The binder covers a mostly helical face of the Co-chaperone DjlA N-terminal domain-containing protein from unclassified Acidobacteriota. This surface includes a short polar loop, a helix bearing histidine and tryptophan, and another rich in glutamate and arginine. Every structure and binding outcome here comes from computation, not experiment.

Target: MDEALLALLIGAMNANDHVSPEEGARAHNIIWSMRRFRRKSGETVERLIERMRQLIEEHGPERAVAAAARALPARLRKSAFAVAADLVLTDGRLEGSERRYLIALGHGLTLDSKIINGILEVMRVKNAI

Starting nanobody: DVQLQESGGGLVQAGGSLRLSCAASGSISSFYSVGWWRQAPGKEREFVARIYGGGNIRLADSVKGRFTISIDSAENTLALQMNRLKPEDTAVYYCFATSRRTYWGQGTQVTVSS

Structure prediction before any mutation:
């Protein structure tokens, strides 16, 4: 469960066409604010992060993300998509590899297009400020 | 490729201090995050410290209050100030920098004698 969520988030960071310290700041805030990780030791979370990065580097993001999406319980799939979208939607634009990543993720999570579009619109609105 | 090189390791008595540095071939402040892991003989690698872009810091519980992580933008280096060292801090310390992939240094030995 935690592995699947982290793999999806790391895949989102990997999909970013532009690496910047601002995106590092967002990654920190998203990962360390999640309820699932607040009760774990920081060392435990860091070990999970490193393990998931190694798997993505070895196997490629597409395969790792597809496996994580299949492993995720149905009740968490909307939340996982929302968190991934928040991470990649830096300025409300959805272009390039970030767009391809989110489209592939939405398909892998079998989300209804109305749900996908609704979540993306909320993130666009939130990030405009 | 980004190259990372650690320096500042050595032998120190318990209670002493060391300052590790990590030089990068690219800009140290352009990554998602940078930090340190360590590995004692016969043990798995252990997280020590990470600085995220924007300045947020994570430290392992075992080093809080004793270790400080910082970036020197002028020197383009990552530093780890280690105070009140204990024998259990003995390890090879590895610098890392994370972007789409993680880059690792070759490591520097820190030995803390009792």
């Amino acid at each position: 469960m935690d592995e699947a969520l982290l793999a999806l988030l790391i895949g989102a960071m990997n999909a970013n066409d532009h690496v910047s310290p601002e995106e590092g700041a967002r990654a920190h805030n998203i990962i360390w604010s999640m309820r699932r990780f607040r009760r774990k030791s920081g060392e435990t979370v860091e070990r999970l992060i490193e393990r998931m990065r190694q798997l993505i580097e070895e196997h490629g993001p597409e395969r790792a993300v597809a496996a994580a999406a299949r492993a995720l319980p149905a009740r968490l799939r909307k939340s996982a998509f929302a968190v991934a979208a928040d991470l990649v939607l830096t300025d409300g634009r959805l272009e390039g590899s970030e767009r391809r990543y989110l489209i592939a993720l939405g398909h892998g999570l079998t989300l209804d297009s109305k749900i996908i579009n609704g979540i993306l619109e909320v993130m666009r609105v939130k990030n405009a400020i | 490729d980004v190259q990372l090189q650690e320096s500042g390791g050595g032998l120190v008595q318990a209670g002493g201090s060391l300052r590790l540095s990590c030089a990068a071939s690219g800009s140290i402040s352009s990554f998602y995050s940078v930090g340190w892991w360590r590995q004692a003989p016969g043990k798995e690698r252990e997280f020590v410290a990470r600085i995220y872009g924007g300045g947020n810091i994570r430290l392992a519980d075992s080093v809080k209050g004793r270790f400080t992580i910082s970036i020197d933008s002028a020197e383009n280096t990552l530093a780890l100030q280690m105070n009140r060292l204990k024998p259990e801090d003995t390890a090879v310390y590895y610098c890392f920098a994370t972007s789409r992939r993680t880059y690792w240094g070759q490591g520097t030995q820190v030995t803390v004698s009792s």

Numbering runs sequentially along each chain, not by an antibody scheme. Replaced residues always belong to the binder, and the residues they touch to the target. Each mutant is built on, and compared with, the working design, the best so far.

## Mutant 1: position 100

Arg100 in CDR3 hydrogen-bonds to the target's Asn14 and Asn16. Is lysine in its place bad news for binding?

Result: No, predicted binding stays about the same. Lysine still touches Asn14 and bonds to Asn16's backbone, so either long, positive side chain seems to serve. The working design stands.

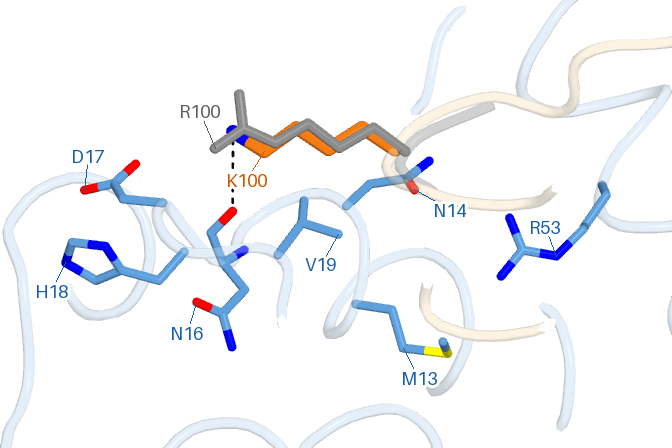
Lysine in place of Arg100 near Asn14 and Asn16, with the old side chain gray, the new one orange and target residues blue. These views use one predicted model apiece and draw its polar contacts as dashes; the text counts only contacts that most of the models share.

## Mutant 2: position 32

Tyr32 in CDR1 bonds to the backbone of the target's Met13 and rests against Met13, Val19, Glu23 and Gly24. Would arginine in its place be worth keeping?

Result: No, predicted binding falls sharply, and no reliable pose emerges. A flexible, charged chain probably fills this partly nonpolar site less well than a ring.

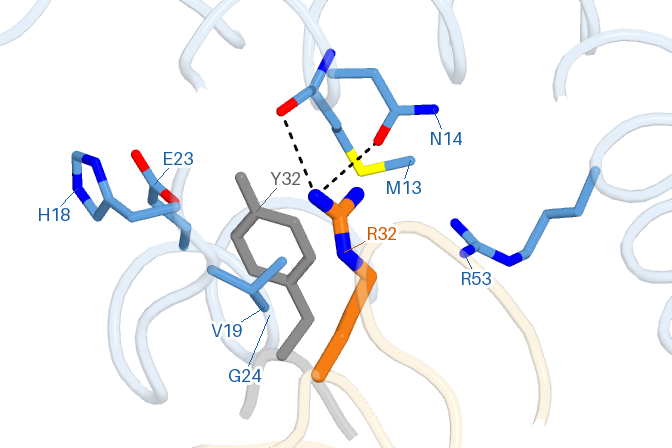
Arginine in place of Tyr32, near Met13, Val19 and Glu23.

## Mutant 3: positions 52, 99, 102

Tyr52 in CDR2 touches the target's Gly24, His28 and Trp32. Ser99 contacts Val19 and Arg53, and Thr102 bonds to Arg53 and Glu57. How would you rate aspartate in place of Tyr52, threonine in place of Ser99 and isoleucine in place of Thr102?

Result: Very harmful, by prediction, with no dependable pose. Losing the ring may matter, but the replacements cannot be judged separately.

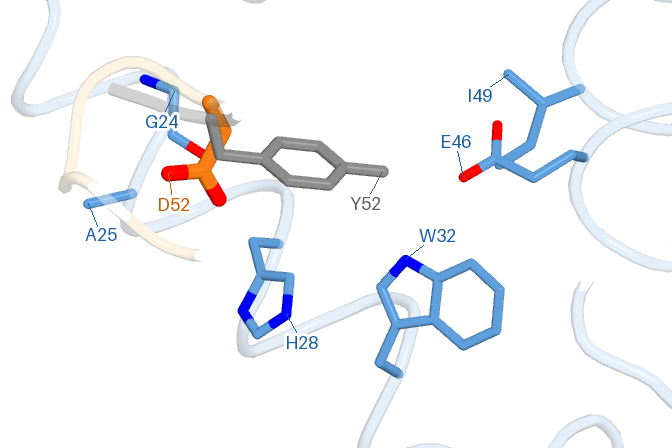
Aspartate in place of Tyr52, laid onto the earlier pose near His28 and Trp32.

## Mutant 4: positions 52, 53, 98

Tyr52 hydrogen-bonds to the target's Trp32, Gly53 bonds backbone to backbone with Ala25, and Thr98 touches Arg53. Are phenylalanine in place of Tyr52, alanine in place of Gly53 and serine in place of Thr98 bad news?

Result: Yes, predicted binding declines and the placement is uncertain. The missing tyrosine hydroxyl or crowding by alanine could contribute.

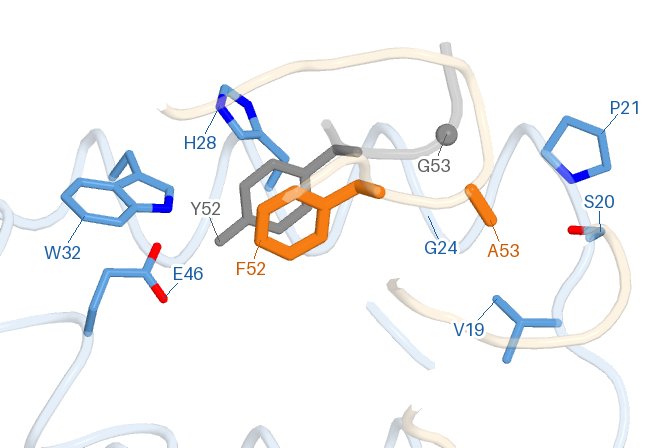
Phenylalanine in place of Tyr52 and alanine in place of Gly53, near Gly24, His28 and Trp32.

## Mutant 5: positions 52, 98, 101

Tyr52 lies against the target's His28, Thr98 against Arg53 and Arg101 against Glu57. Would asparagine in place of Tyr52, aspartate in place of Thr98 and histidine in place of Arg101 be worth keeping?

Result: No, binding is predicted to be far weaker, without a trustworthy pose. Asparagine may be too small to replace the ring's packing.

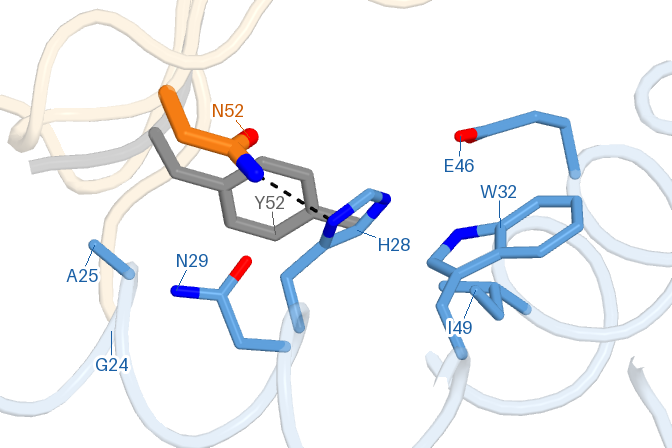
Asparagine in place of Tyr52, near His28 and Trp32.

## Mutant 6: positions 52, 58, 100

Tyr52 and Arg58 both touch the target's Trp32, while Arg100 meets Asn14 and Asn16. How would you rate tryptophan in place of Tyr52, asparagine in place of Arg58 and lysine in place of Arg100?

Result: Highly beneficial, by prediction, and this becomes the working design. Trp52 packs against His28, Trp32 and Ile49, and both it and Asn58 hydrogen-bond to Glu46. Lys100 forms a salt bridge with Asp17, while framework bonds to the target's Arg47 disappear. Lysine alone changed little, so the gain probably involves the larger ring, the asparagine or both.

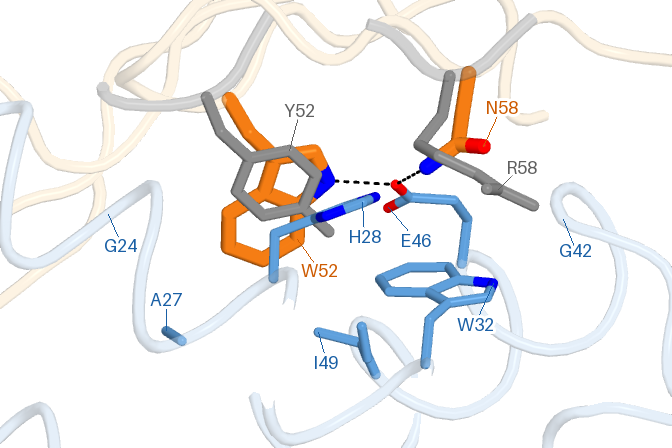
Tryptophan in place of Tyr52 and asparagine in place of Arg58, near His28, Trp32, Glu46 and Ile49.

## Mutant 7: positions 32, 52, 53

Tyr32 holds the target's Met13, Trp52 spans His28 to Ile49, and Gly53 bonds to Ala25. Are valine in place of Tyr32, serine in place of Trp52 and aspartate in place of Gly53 bad news?

Result: Yes, predicted binding drops steeply, with no credible pose. Removing both rings probably strips away much of the packing.

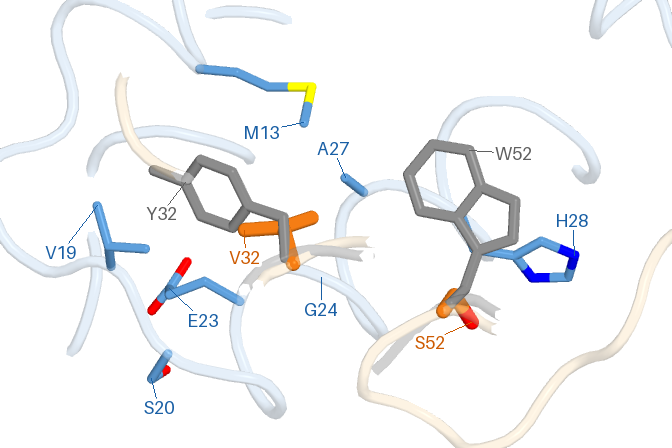
Valine in place of Tyr32 and serine in place of Trp52, laid onto the earlier pose near Met13 and His28.

## Mutant 8: positions 32, 54, 102

Tyr32 sits against the target's Met13, Gly54 grazes Pro21 and Ala25, and Thr102 touches Arg53. Would tryptophan in place of Tyr32, alanine in place of Gly54 and glutamate in place of Thr102 be worth keeping?

Result: No, predicted binding is much weaker and the pose unresolved. Tryptophan may be too bulky here, though either companion could be responsible.

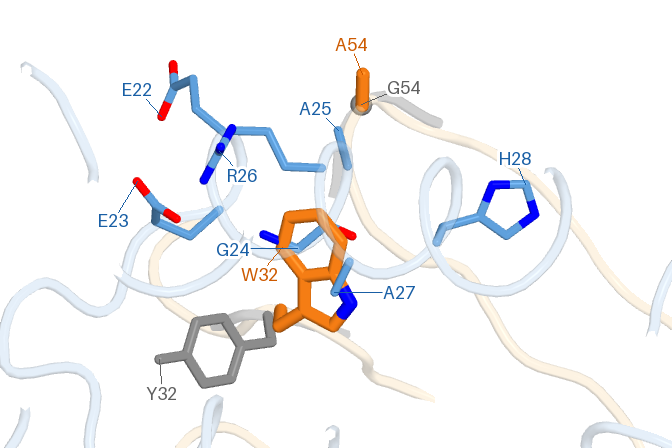
Tryptophan in place of Tyr32 and alanine in place of Gly54, laid onto the earlier pose near Glu23, Gly24 and Ala25.

## Mutant 9: position 50

Arg50 in CDR2 forms a salt bridge with the target's Glu46. How would you rate serine in its place?

Result: Beneficial, by prediction, and serine enters the working design. It hydrogen-bonds to Glu46, while the binder's Trp52 reaches Met13 and its Tyr32 trades Gly24 for Ala27. Shedding arginine's bulky tip may let neighbors settle, but the contacts do not fully explain the gain.

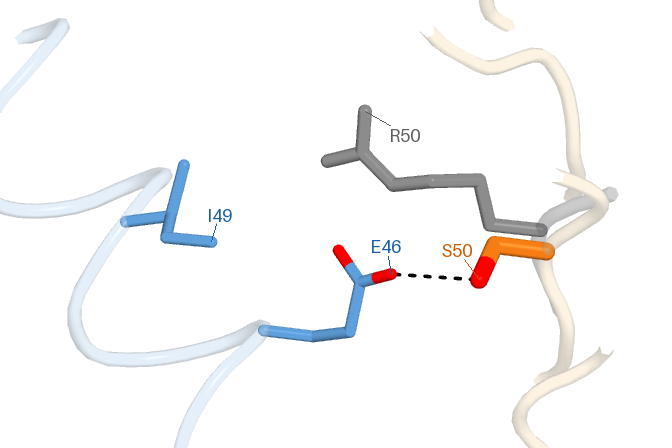
Serine in place of Arg50, near Glu46 and Ile49.

## Mutant 10: positions 50, 57, 99

Ser50 bonds to the target's Glu46, Ile57 has no lasting contact, and Ser99's backbone bonds to Arg53. Are lysine in place of Ser50, threonine in place of Ile57 and threonine in place of Ser99 bad news?

Result: Yes, predicted binding falls a long way. With no reliable pose, the cause remains open.

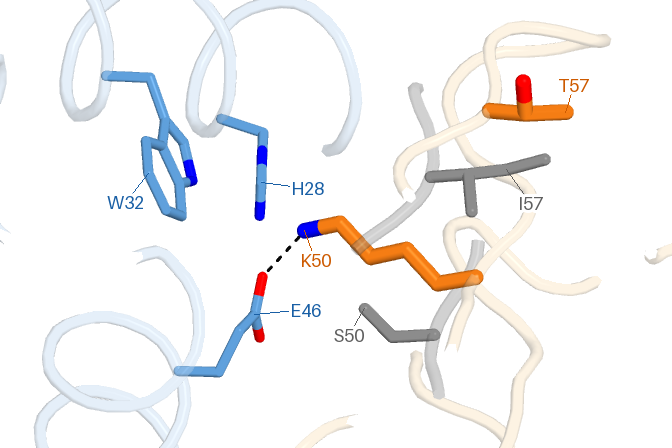
Lysine in place of Ser50 and threonine in place of Ile57, near Trp32 and Glu46.

## Mutant 11: positions 30, 32, 100

Ser30 brushes the target's Val19, Tyr32 bonds to Met13 and Asn16, and Lys100 pairs with Asp17. Would phenylalanine in place of Ser30, threonine in place of Tyr32 and glutamine in place of Lys100 be worth keeping?

Result: No, predicted binding declines. Phe30 only skims the surface, Thr32 touches just Gly24, and Gln100 bonds to Asn16 but cannot form the salt bridge. The lost ring and charge are plausible causes.

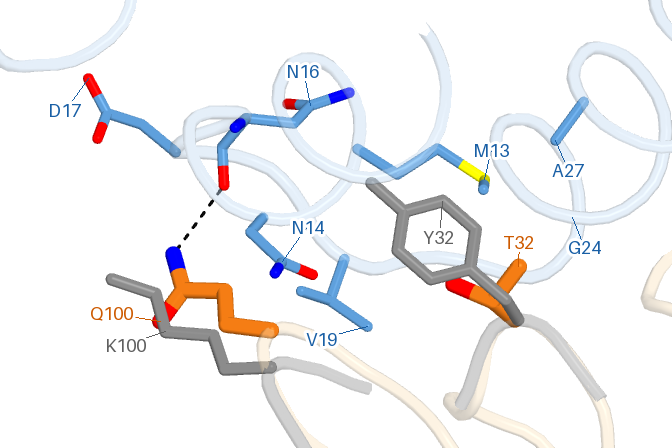
Threonine in place of Tyr32 and glutamine in place of Lys100, near Met13, Asp17 and Gly24.

## Mutant 12: position 56

Asn56 in CDR2 rests against the target's His28. How would you rate serine in its place?

Result: Neutral, by prediction. Serine keeps that contact, suggesting that either small polar residue fits. The working design retains asparagine.

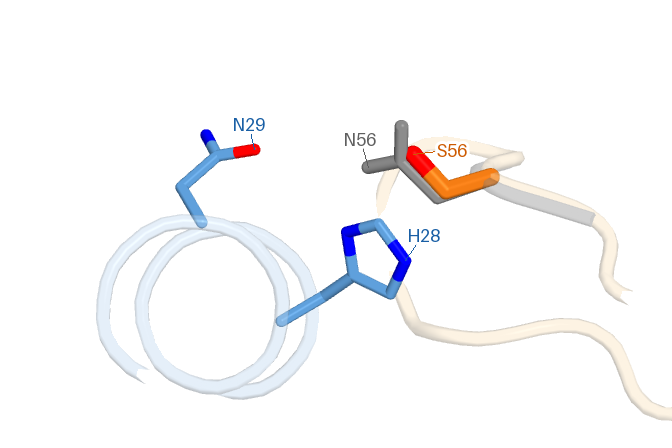
Serine in place of Asn56, near His28 and Asn29.

## Mutant 13: positions 52, 99, 100

Trp52 fills a site including the target's Met13, Ala27, Ile31 and Ile49. Ser99 bonds to Arg53, and Lys100 to Asp17. Are tyrosine in place of Trp52, threonine in place of Ser99 and arginine in place of Lys100 bad news?

Result: Yes, predicted binding is far weaker. Tyr52 bonds to Glu46 but misses those nonpolar residues, Thr99 keeps its bond, and Arg100 loses Asp17. The binder's Tyr32 also loses its hydrogen bonds. Reduced packing probably contributes.

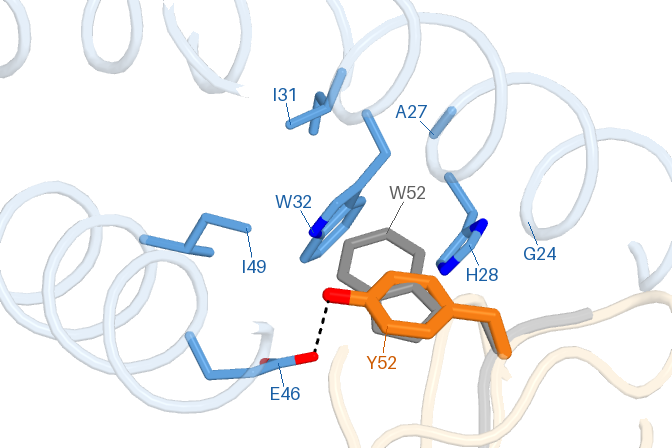
Tyrosine in place of Trp52, near His28, Trp32, Glu46 and Ile49.

## Mutant 14: positions 32, 59, 102

Tyr32 packs against the target's Met13, Val19, Glu23 and Ala27. Leu59 grazes Glu43, and Thr102 grazes Glu50 and Arg53. Would arginine in place of Tyr32, phenylalanine in place of Leu59 and serine in place of Thr102 be worth keeping?

Result: No, predicted binding declines. Arg32 bonds to Met13, Asn14 and Glu23 but leaves Val19 and Ala27. Phe59 remains peripheral, and Ser102 bonds to Glu50. The new polar contacts apparently cannot replace the ring's packing.

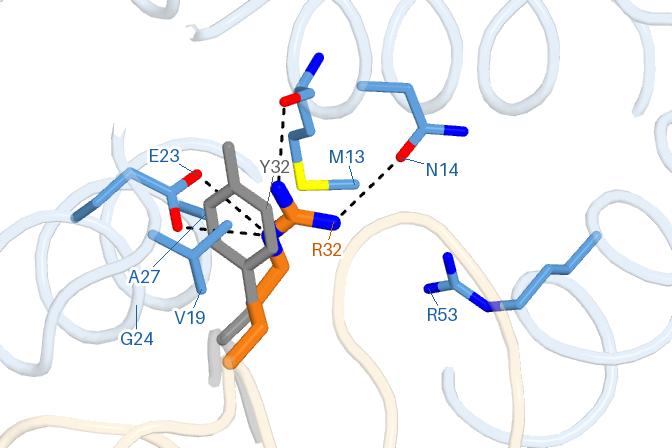
Arginine in place of Tyr32, near Met13, Asn14 and Glu23.

## Mutant 15: positions 52, 58, 98

Trp52 and Asn58 both hydrogen-bond to the target's Glu46, and Thr98 touches Arg53. How would you rate phenylalanine in place of Trp52, histidine in place of Asn58 and serine in place of Thr98?

Result: Very harmful, by prediction. Ser98 bonds to Arg53, but neither Phe52 nor His58 bonds to Glu46, and the binder's Tyr32 loses its bond to Met13. Those losses probably outweigh the gain.

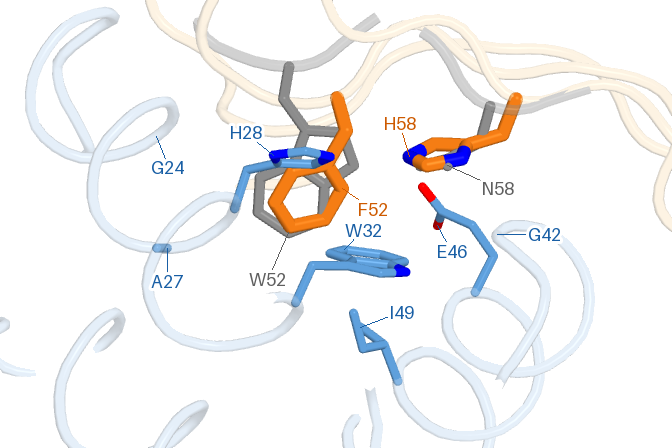
Phenylalanine in place of Trp52 and histidine in place of Asn58, near Trp32, Gly42 and Glu46.

## Mutant 16: positions 30, 50, 98

Ser30 brushes the target's Val19, Ser50 bonds to Glu46, and Thr98 touches Arg53. Are glycine in place of Ser30, lysine in place of Ser50 and glutamate in place of Thr98 bad news?

Result: No, predicted binding improves, and all three are carried forward. Gly30 remains peripheral, while Lys50 forms a salt bridge with Glu46 and Glu98 with Arg53, despite the target's like-charged Glu50 nearby. Charge pairing probably helps, and lysine alone is unlikely to explain mutant 10.

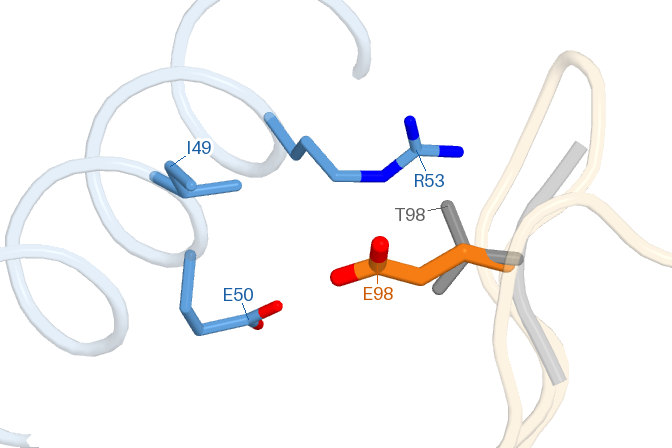
Glutamate in place of Thr98, near Glu50 and Arg53.

## What this target wants

Mutant 16 is the best design overall, predicted to bind far better than the start. It carries Gly30, Lys50, Trp52, Asn58, Glu98 and Lys100.

Final nanobody: DVQLQESGGGLVQAGGSLRLSCAASGSISGFYSVGWWRQAPGKEREFVAKIWGGGNINLADSVKGRFTISIDSAENTLALQMNRLKPEDTAVYYCFAESKRTYWGQGTQVTVSS

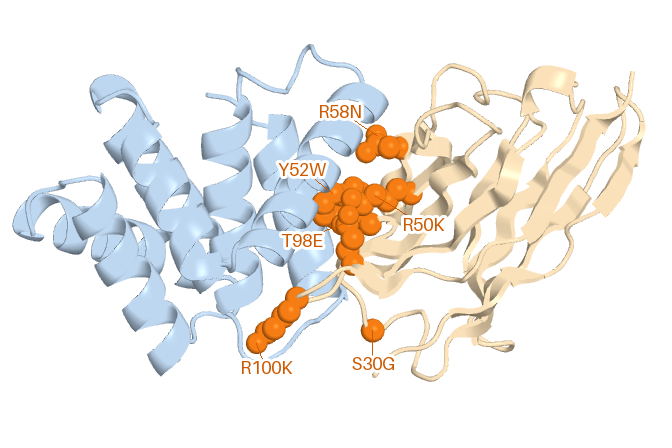
The final complex, with the target pale blue, the binder pale orange and side chains that differ from the start as orange spheres.

The predictions favor two aromatic anchors on the binder: tyrosine at 32 against the target's Met13 and Val19, and tryptophan at 52 among His28, Trp32 and Ile49. They also favor hydrogen-bond donors around the target's Glu46, supplied by Trp52, Asn58 and serine or lysine at 50. In CDR3, the preferred combination places glutamate at 98 beside the target's Arg53 and a long, positive side chain at 100 beside its Asn14–Asp17 loop. Position 56 accepts asparagine or serine.

The predictions argue against replacing Tyr32 or shrinking Trp52. Replacing Gly53 or putting threonine at 99 also always accompanies weaker predicted binding, though neither is tested alone.